Mutating a minibinder against GrlR

The target is GrlR, a type III secretion negative regulator from an unclassified Nitrospira, possibly just one domain of it: MKIDGLWTIEFISTLHLVGSGVVVLNDKRLLGGDEGYYYSGHYDTENGQFSGTIDVTRYNLKSLSVLGDIGQYTLKLEGQVQDYQIEGTAWMESNPNRQLRIVGTKKAEL

The starting binder has 69 residues: MEITAEQARRKAEGYLRQRAETKDLLRANPEDREKYQAELIRLGEKYFEALLAHQRAERREREERRRAQ

Modelled complex:
């Protein structure tokens, strides 16, 4: 299965806040966003596992992150991809106790 | 007994609707903020559990269809 594509994601934080977004995965690049934040980063895959580092930046001043009122932060992420689905975990690099559980579904090929 | 992907999707949609209704109640009743915030947390956890169940059911049902061919 090729991981490249347009994906929807849903996530829940250790603060129990729920969010959703859209990302494009293409050739180890991750780009995407949600109502308040955009994402830019890189990922690697090996044997159905993925890992990555993503910068998250607020662009909508009326929005708060599910991880708190932070305008810019870096997430590390790890997980598994199987079929058209991703399940994983992400955490703030600066504060690893702030974590997200993530599920995603591929909605389109590139 | 495992639920179907359709049953899990319907559960997730139900929790999403309840969250939307609870957000409206929170906005309309700021004096009851603690109550509605707690409900949003509970519904969010249920929603995410339903999403996980949906993913598992879809994988199971895809495998069943593949074997039936």
């Amino acid at each position: 299965m090729k991981i490249d594509g347009l994906w929807t994601i849903e996530f829940i934080s250790t603060l129990h806040l729920v969010g959703s977004g859209v990302v494009v995965l293409n050739d180890k690049r991750l780009l995407g966003g949600d109502e308040g934040y955009y994402y830019s980063g890189h990922y690697d895959t090996e044997n159905g596992q993925f890992s990555g580092t993503i910068d998250v930046t607020r662009y909508n001043l009326k929005s708060l992150s599910v991880l708190g009122d932070i305008g810019q932060y870096t997430l590390k992420l790890e997980g598994q991809v199987q079929d058209y689905q991703i399940e994983g975990t992400a955490w703030m690099e600066s504060n690893p106790n702030r974590q997200l559980r993530i599920v995603g579904t591929k909605k389109a090929e590139l | 007994m495992e639920i179907t992907a359709e049953q899990a999707r319907r559960k997730a949609e139900g929790y999403l609707r309840q969250r939307a209704e609870t957000k409206d109640l929170l906005r309309a009743n700021p004096e009851d903020r603690e109550k509605y915030q707690a409900e949003l947390i509970r519904l969010g956890e249920k929603y995410f559990e339903a999403l996980l169940a949906h993913q598992r059911a879809e994988r199971r049902e895809r495998e069943e269809r593949r074997r039936a061919q």

The target site is mostly strand, spanning Glu10, Ile12, His16 to Val18, Gln82 to Glu87, and Arg101 to Thr105, with Asp83 and Tyr84 in a loop. The binder lays its second helix across this surface, while Arg19 reaches in from its first. All structures and binding effects here are computed, not measured. Each step mutates the current lead, initially the starting binder.

Q: Does the p.Phe48Trp variant retain less affinity for the target than the starting binder?

A: No, it is predicted to hold more, and becomes the current lead. Phe48, midway along the second helix, lies against target Phe11, Ile12 and Arg101 to Val103. Tryptophan keeps these neighbors and reaches Glu10, while binder Glu45 gains a salt bridge to target Arg101. The larger ring probably covers this patch better, although binder Leu51 and Leu52 lose some packing.

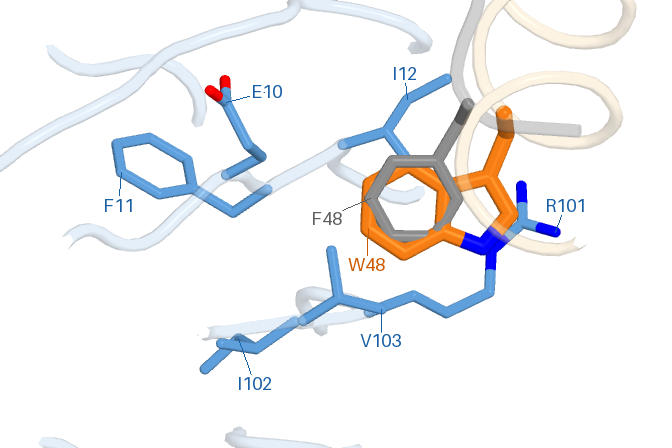
The p.Phe48Trp mutation, with the old side chain gray, the new one orange, and target Glu10 to Ile12 and Arg101 to Val103 blue. Each close-up shows one of several predicted models, with close polar atoms joined by dashes; only those that persist from model to model count as bonds in the text.

Q: Assuming the p.Tyr47Met variant were built, would it beat the current lead at binding?

A: Probably not; it is predicted to fall far short. Binder Tyr47 hydrogen-bonds to target Glu10 and rests on Val18. With methionine, the model finds no reliable bound arrangement. A flexible chain lacking both ring and hydroxyl may be a poor substitute.

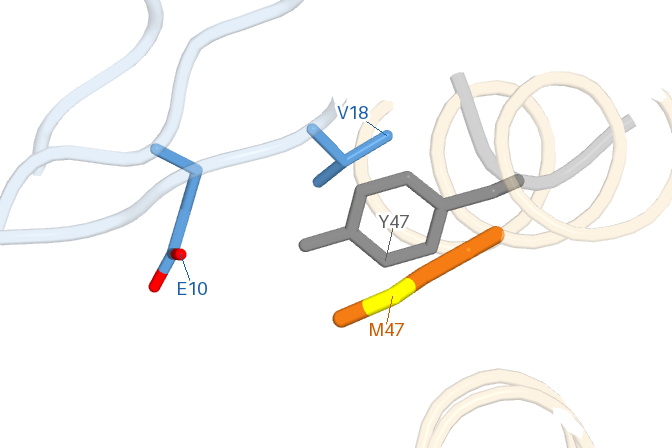
The p.Tyr47Met mutation with target Glu10 and Val18.

Q: What happens to binding if we go with p.Glu58Tyr?

A: Predicted binding gets weaker. Glu58, later in the second helix, only grazes target Gln85. Tyrosine packs against it, and binder Arg62 gains a hydrogen bond to target Tyr84. However, the Glu45 bridge to target Arg101 and the Trp48 contact with target Glu10 disappear, suggesting that the ring shifts the helix at a net cost.

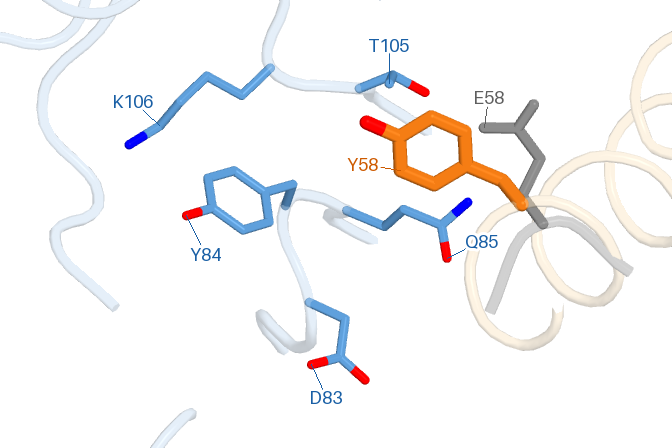
The p.Glu58Tyr mutation with target Asp83 to Gln85, Thr105 and Lys106.

Q: Is binding lower or higher after p.Ile41Ala?

A: Higher, by prediction, and this becomes the current lead, keeping Trp48. Early in the second helix, isoleucine and alanine both touch target His16, so the contacts do not explain the gain. Perhaps a lone methyl group lets the helix settle more comfortably.

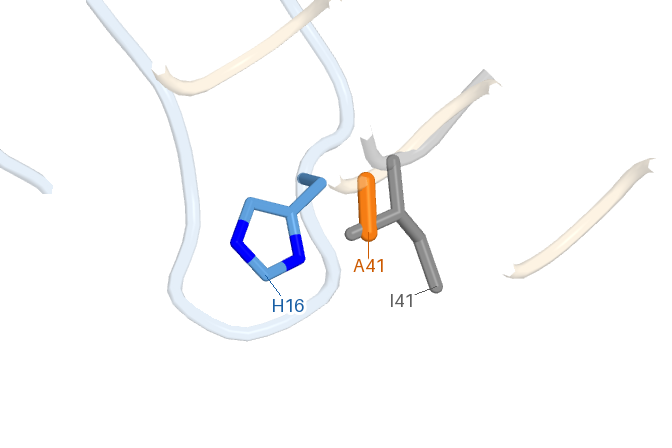
The p.Ile41Ala mutation with target His16.

Q: Suppose we are deciding whether to order p.Arg66Phe. Does it bind better or worse than the current lead?

A: Neither; it is expected to be about the same, and we keep Arg66. Near the binder's C-terminus, neither side chain makes lasting contact with the target, which likely explains why trading charge for a ring matters so little.

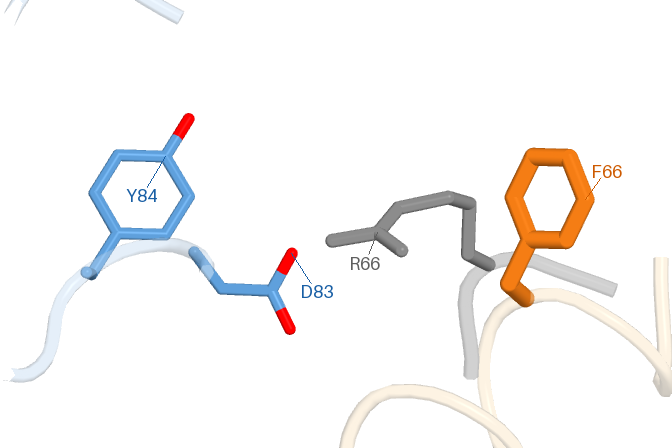
The p.Arg66Phe mutation with target Asp83 and Tyr84.

Q: Say we engineer p.Gln55Met into the binder. Gain, loss, or no real change?

A: No real change is predicted, so Gln55 stays. It packs against target Gln85 and Val103, makes a backbone hydrogen bond with Gln85, and bonds to the backbones of Ile86 and Gly104. Methionine gives up the Ile86 and Gly104 bonds but keeps the rest, and binder Leu51 regains target Val103. Nonpolar packing may offset the missing polar contacts.

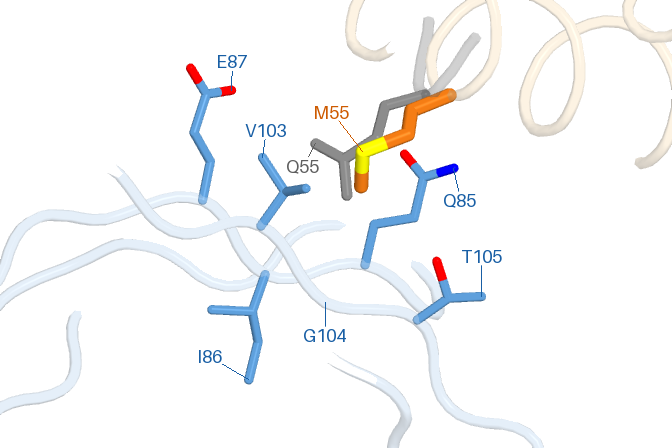
The p.Gln55Met mutation with target Gln85 to Glu87 and Val103 to Thr105.

Q: Does the p.Arg59Ala variant retain less affinity than the current lead?

A: Yes, it is predicted to retain less. Binder Arg59 stretches along target Gln82 and Gln85, hydrogen-bonding to the latter. Alanine scarcely brushes Gln85, apparently too short to secure this end of the site.

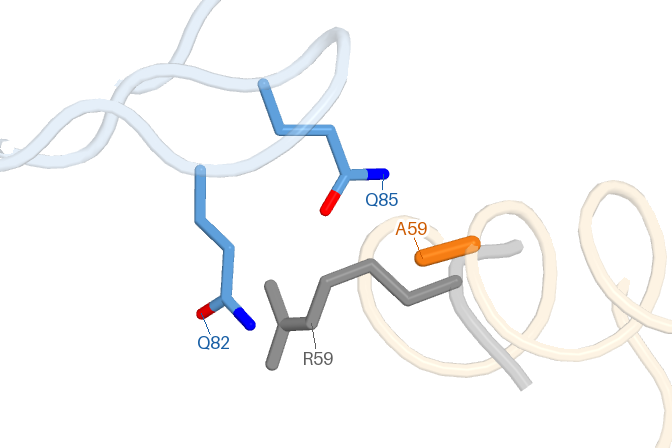
The p.Arg59Ala mutation with target Gln82 and Gln85.

Q: If p.Arg59Lys were built, would it beat the current lead?

A: Probably not; its computed binding is much weaker. Lysine keeps the charge but leaves both target glutamines to form a salt bridge with Asp83. Binder Glu63 also ends up near Asp83, where the like charges may repel. Since alanine falls short too, this position seems to need arginine's reach and hydrogen-bonding head, beyond positive charge alone.

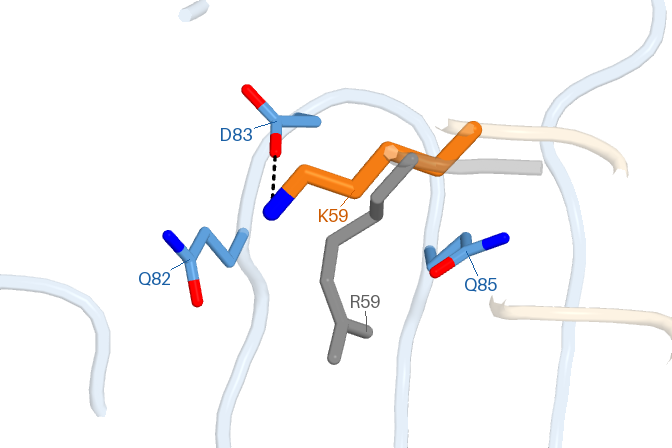
The p.Arg59Lys mutation with target Gln82, Asp83 and Gln85.

Q: What happens to binding with p.Glu45Ala?

A: It gets much weaker in the prediction. Binder Glu45 packs and hydrogen-bonds with target His16 while forming a salt bridge to Arg101. Alanine keeps only the packing, and binder Arg19 and Ala41 lose their own contacts with His16. The carboxylate appears to organize this whole corner.

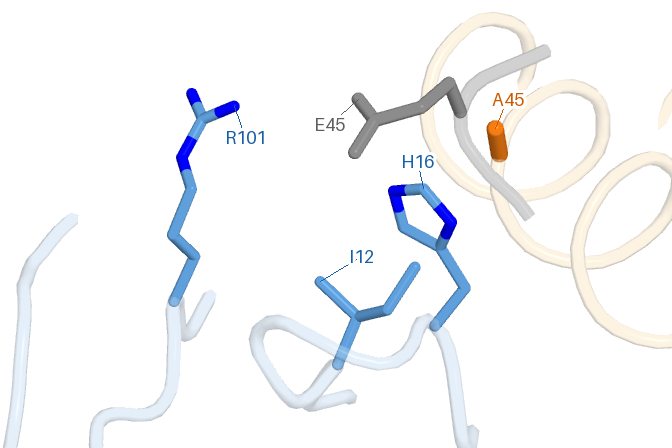
The p.Glu45Ala mutation with target Ile12, His16 and Arg101.

Q: Is binding lower or higher after p.Leu52Ala?

A: Far lower, as modelled. Binder Leu52 only skims target Glu87 and Val103, yet with alanine the binder cannot be placed with confidence. Such light contacts do not account for the drop; leucine may support the neighboring side chains.

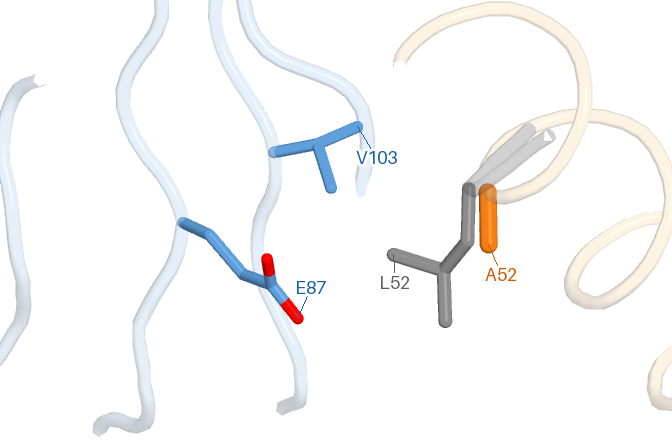
The p.Leu52Ala mutation with target Glu87 and Val103.

Q: Before we order p.Leu16Arg, does it bind better or worse than the current lead?

A: Worse; predicted binding drops sharply. Leu16, on the binder's first helix, just grazes target Val18, and arginine finds no stable partner on the target. So little contact is lost that the cause may lie within the binder, where a charge could disturb packing between helices.

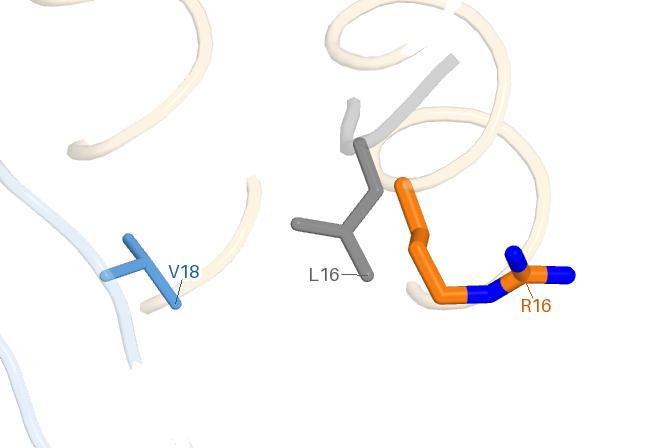
The p.Leu16Arg mutation with target Val18.

Q: Say we introduce p.Ala41Gln. Gain, loss, or no real change?

A: A predicted loss. Glutamine touches target His16 as alanine does, and its amide gains no hydrogen bond to the target. As with the original isoleucine, extra bulk seems unhelpful, though the contacts do not show why.

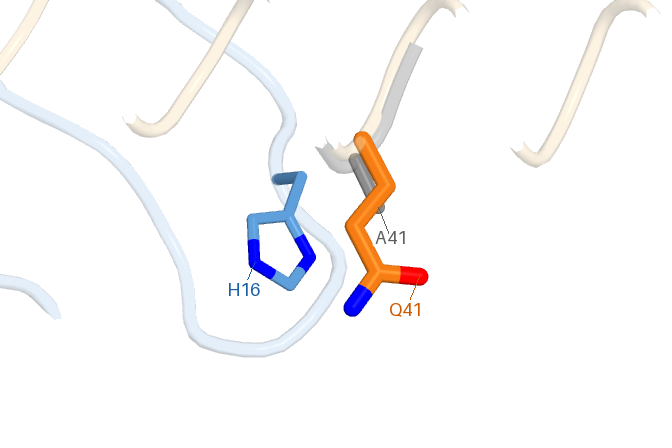
The p.Ala41Gln mutation with target His16.

Q: Does the p.Arg19Glu variant retain less affinity than the current lead?

A: Yes, far less is predicted. From the first helix, Arg19 hydrogen-bonds to the backbone of target His16. With glutamate, no dependable bound arrangement emerges. Arginine can donate to a backbone carbonyl, whereas glutamate is shorter, oppositely charged and normally an acceptor, which plausibly explains the drop.

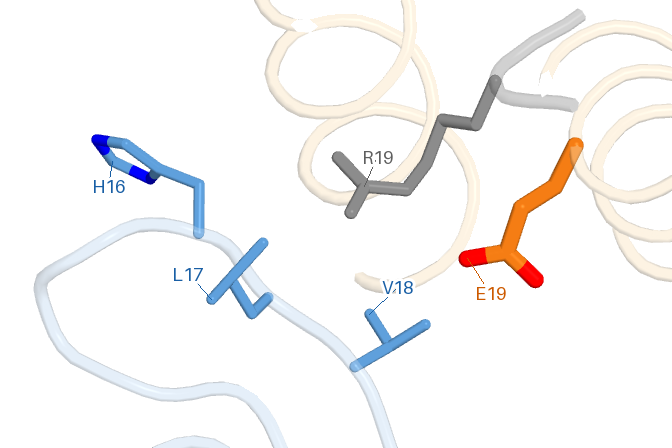
The p.Arg19Glu mutation with target His16, Leu17 and Val18.

Q: Assuming p.Ala41Leu were built, would it beat the current lead?

A: Probably not; it is expected to fall far short. Leucine keeps the packing against target His16 and adds a backbone hydrogen bond with it, but binder Glu45 loses its bond to that histidine. Crowding may be spoiling a more useful interaction.

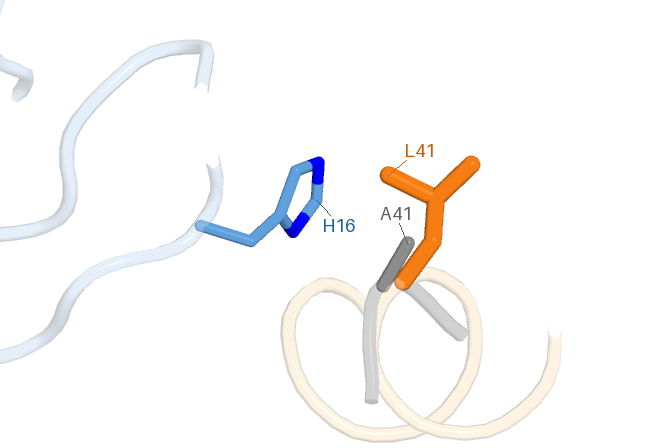
The p.Ala41Leu mutation with target His16.

Q: What happens to binding if we go with p.His54Arg?

A: It improves greatly in the prediction, and Arg54 joins Trp48 and Ala41 in the current lead. His54, on the second helix, has no persistent target contact, whereas arginine forms a salt bridge with target Glu10. Binder Leu51 regains target Val103, and Gln55 bonds to target Thr105. Binder Tyr47 loses its bond to Glu10, and Trp48 leaves Glu10 and Phe11. A long, positive side chain appears to be the better partner for this acid.

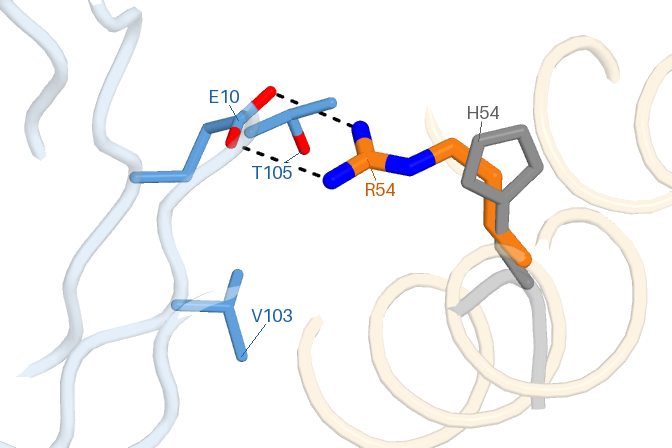
The p.His54Arg mutation with target Glu10, Val103 and Thr105.

Q: Is binding lower or higher after p.Glu58Leu?

A: Much lower, by computation. Binder Glu58 now hydrogen-bonds to target Gln85, which leucine hardly reaches. Arg54 loses its bridge to target Glu10 and sits near the like-charged target Lys107. Trp48 recovers target Glu10 and Phe11, but Leu51 leaves Val103. Glutamate may help position Arg54, one turn away; the earlier tyrosine result, from before Arg54 arrived, suggests it also suits this spot in its own right.

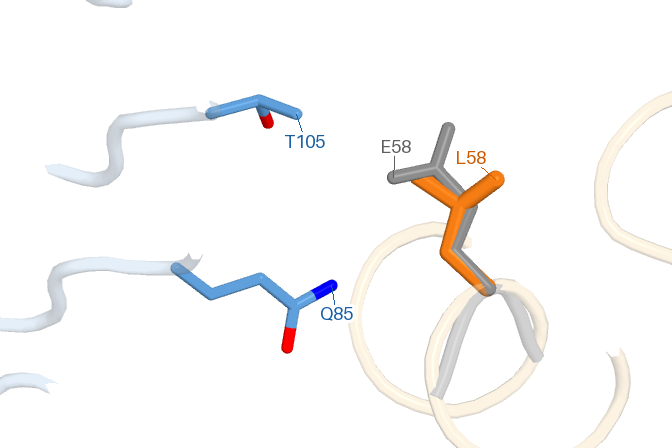
The p.Glu58Leu mutation with target Gln85 and Thr105.

Q: Suppose we might order p.Gln55His. Does it bind better or worse than the current lead?

A: Worse; predicted binding drops. Histidine keeps glutamine's contacts with target Gln85, Val103 and Thr105 and adds a hydrogen bond to Gln85, but merely packs against Gly104 instead of bonding to its backbone. Binder Leu51 loses target Val103, while Trp48 regains Glu10 and Phe11. Methionine also lacked the Gly104 bond without penalty, so the rigid ring is the likelier problem.

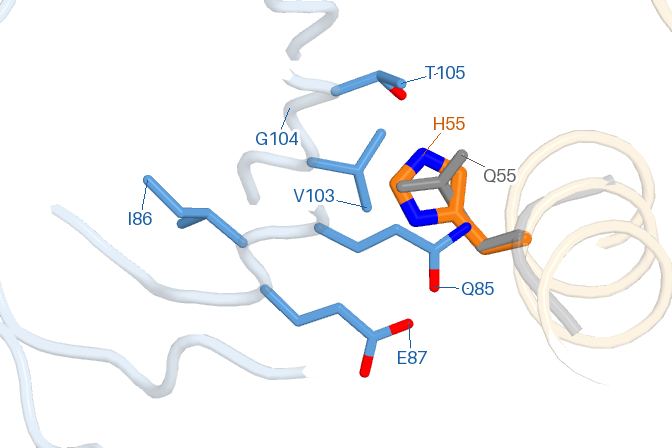
The p.Gln55His mutation with target Gln85 to Glu87 and Val103 to Thr105.

Q: Say we engineer p.Ala41Leu again, now alongside Arg54. Gain, loss, or no real change?

A: A predicted loss, though milder than before. Leucine, like alanine, touches target His16; binder Trp48 picks up target Phe11, and Leu51 loses Val103. Glu45 keeps its bond to His16 this time, so breaking that bond cannot be the whole explanation. Size remains the common thread at position 41.

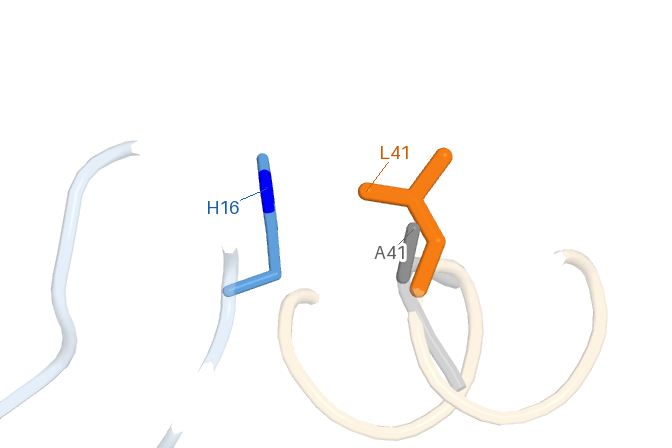
The p.Ala41Leu mutation in the Arg54 binder, with target His16.

The best design overall carries p.Ile41Ala, p.Phe48Trp and p.His54Arg. It has a confidently modelled interface and is predicted to bind far better than the starting binder: MEITAEQARRKAEGYLRQRAETKDLLRANPEDREKYQAELARLGEKYWEALLARQRAERREREERRRAQ

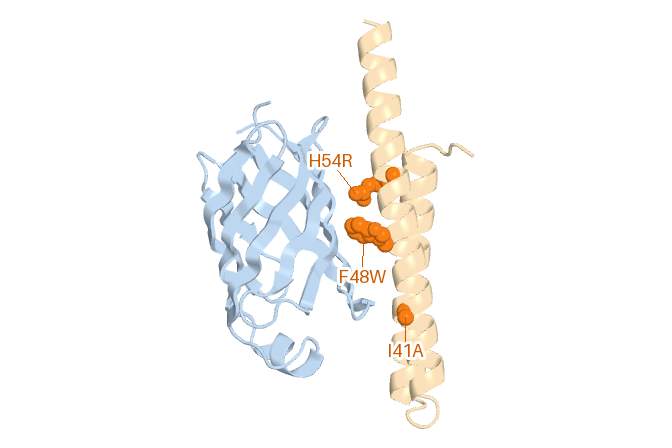
The final complex, with the target pale blue, the binder pale orange, and the side chains changed by p.Ile41Ala, p.Phe48Trp and p.His54Arg as orange spheres.

What does this target want from a binder? At the center, the predictions favor a large aromatic, Trp48, over target Ile12 and Arg101 to Val103, with Tyr47 on target Val18 and Leu51 beside target Val103. They also favor keeping binder Leu16 and Leu52, despite their scant contact with the target.

Around that center, they favor well-placed charged side chains: Arg54 for target Glu10, Glu45 for target His16 and Arg101, Arg19 for the His16 backbone, and Glu58 and Arg59 for target Gln85. Binder position 41 does best with little alanine, and position 55 with a flexible chain such as glutamine or methionine, while position 66 tolerates the one swap tried.

The predictions argue against bulk at 41, a ring at 55, tyrosine or leucine at 58, lysine in place of Arg59, and removing or reversing the charges that face His16. They also counsel against valuing a new contact by itself, since several variants gain one while predicted binding falls.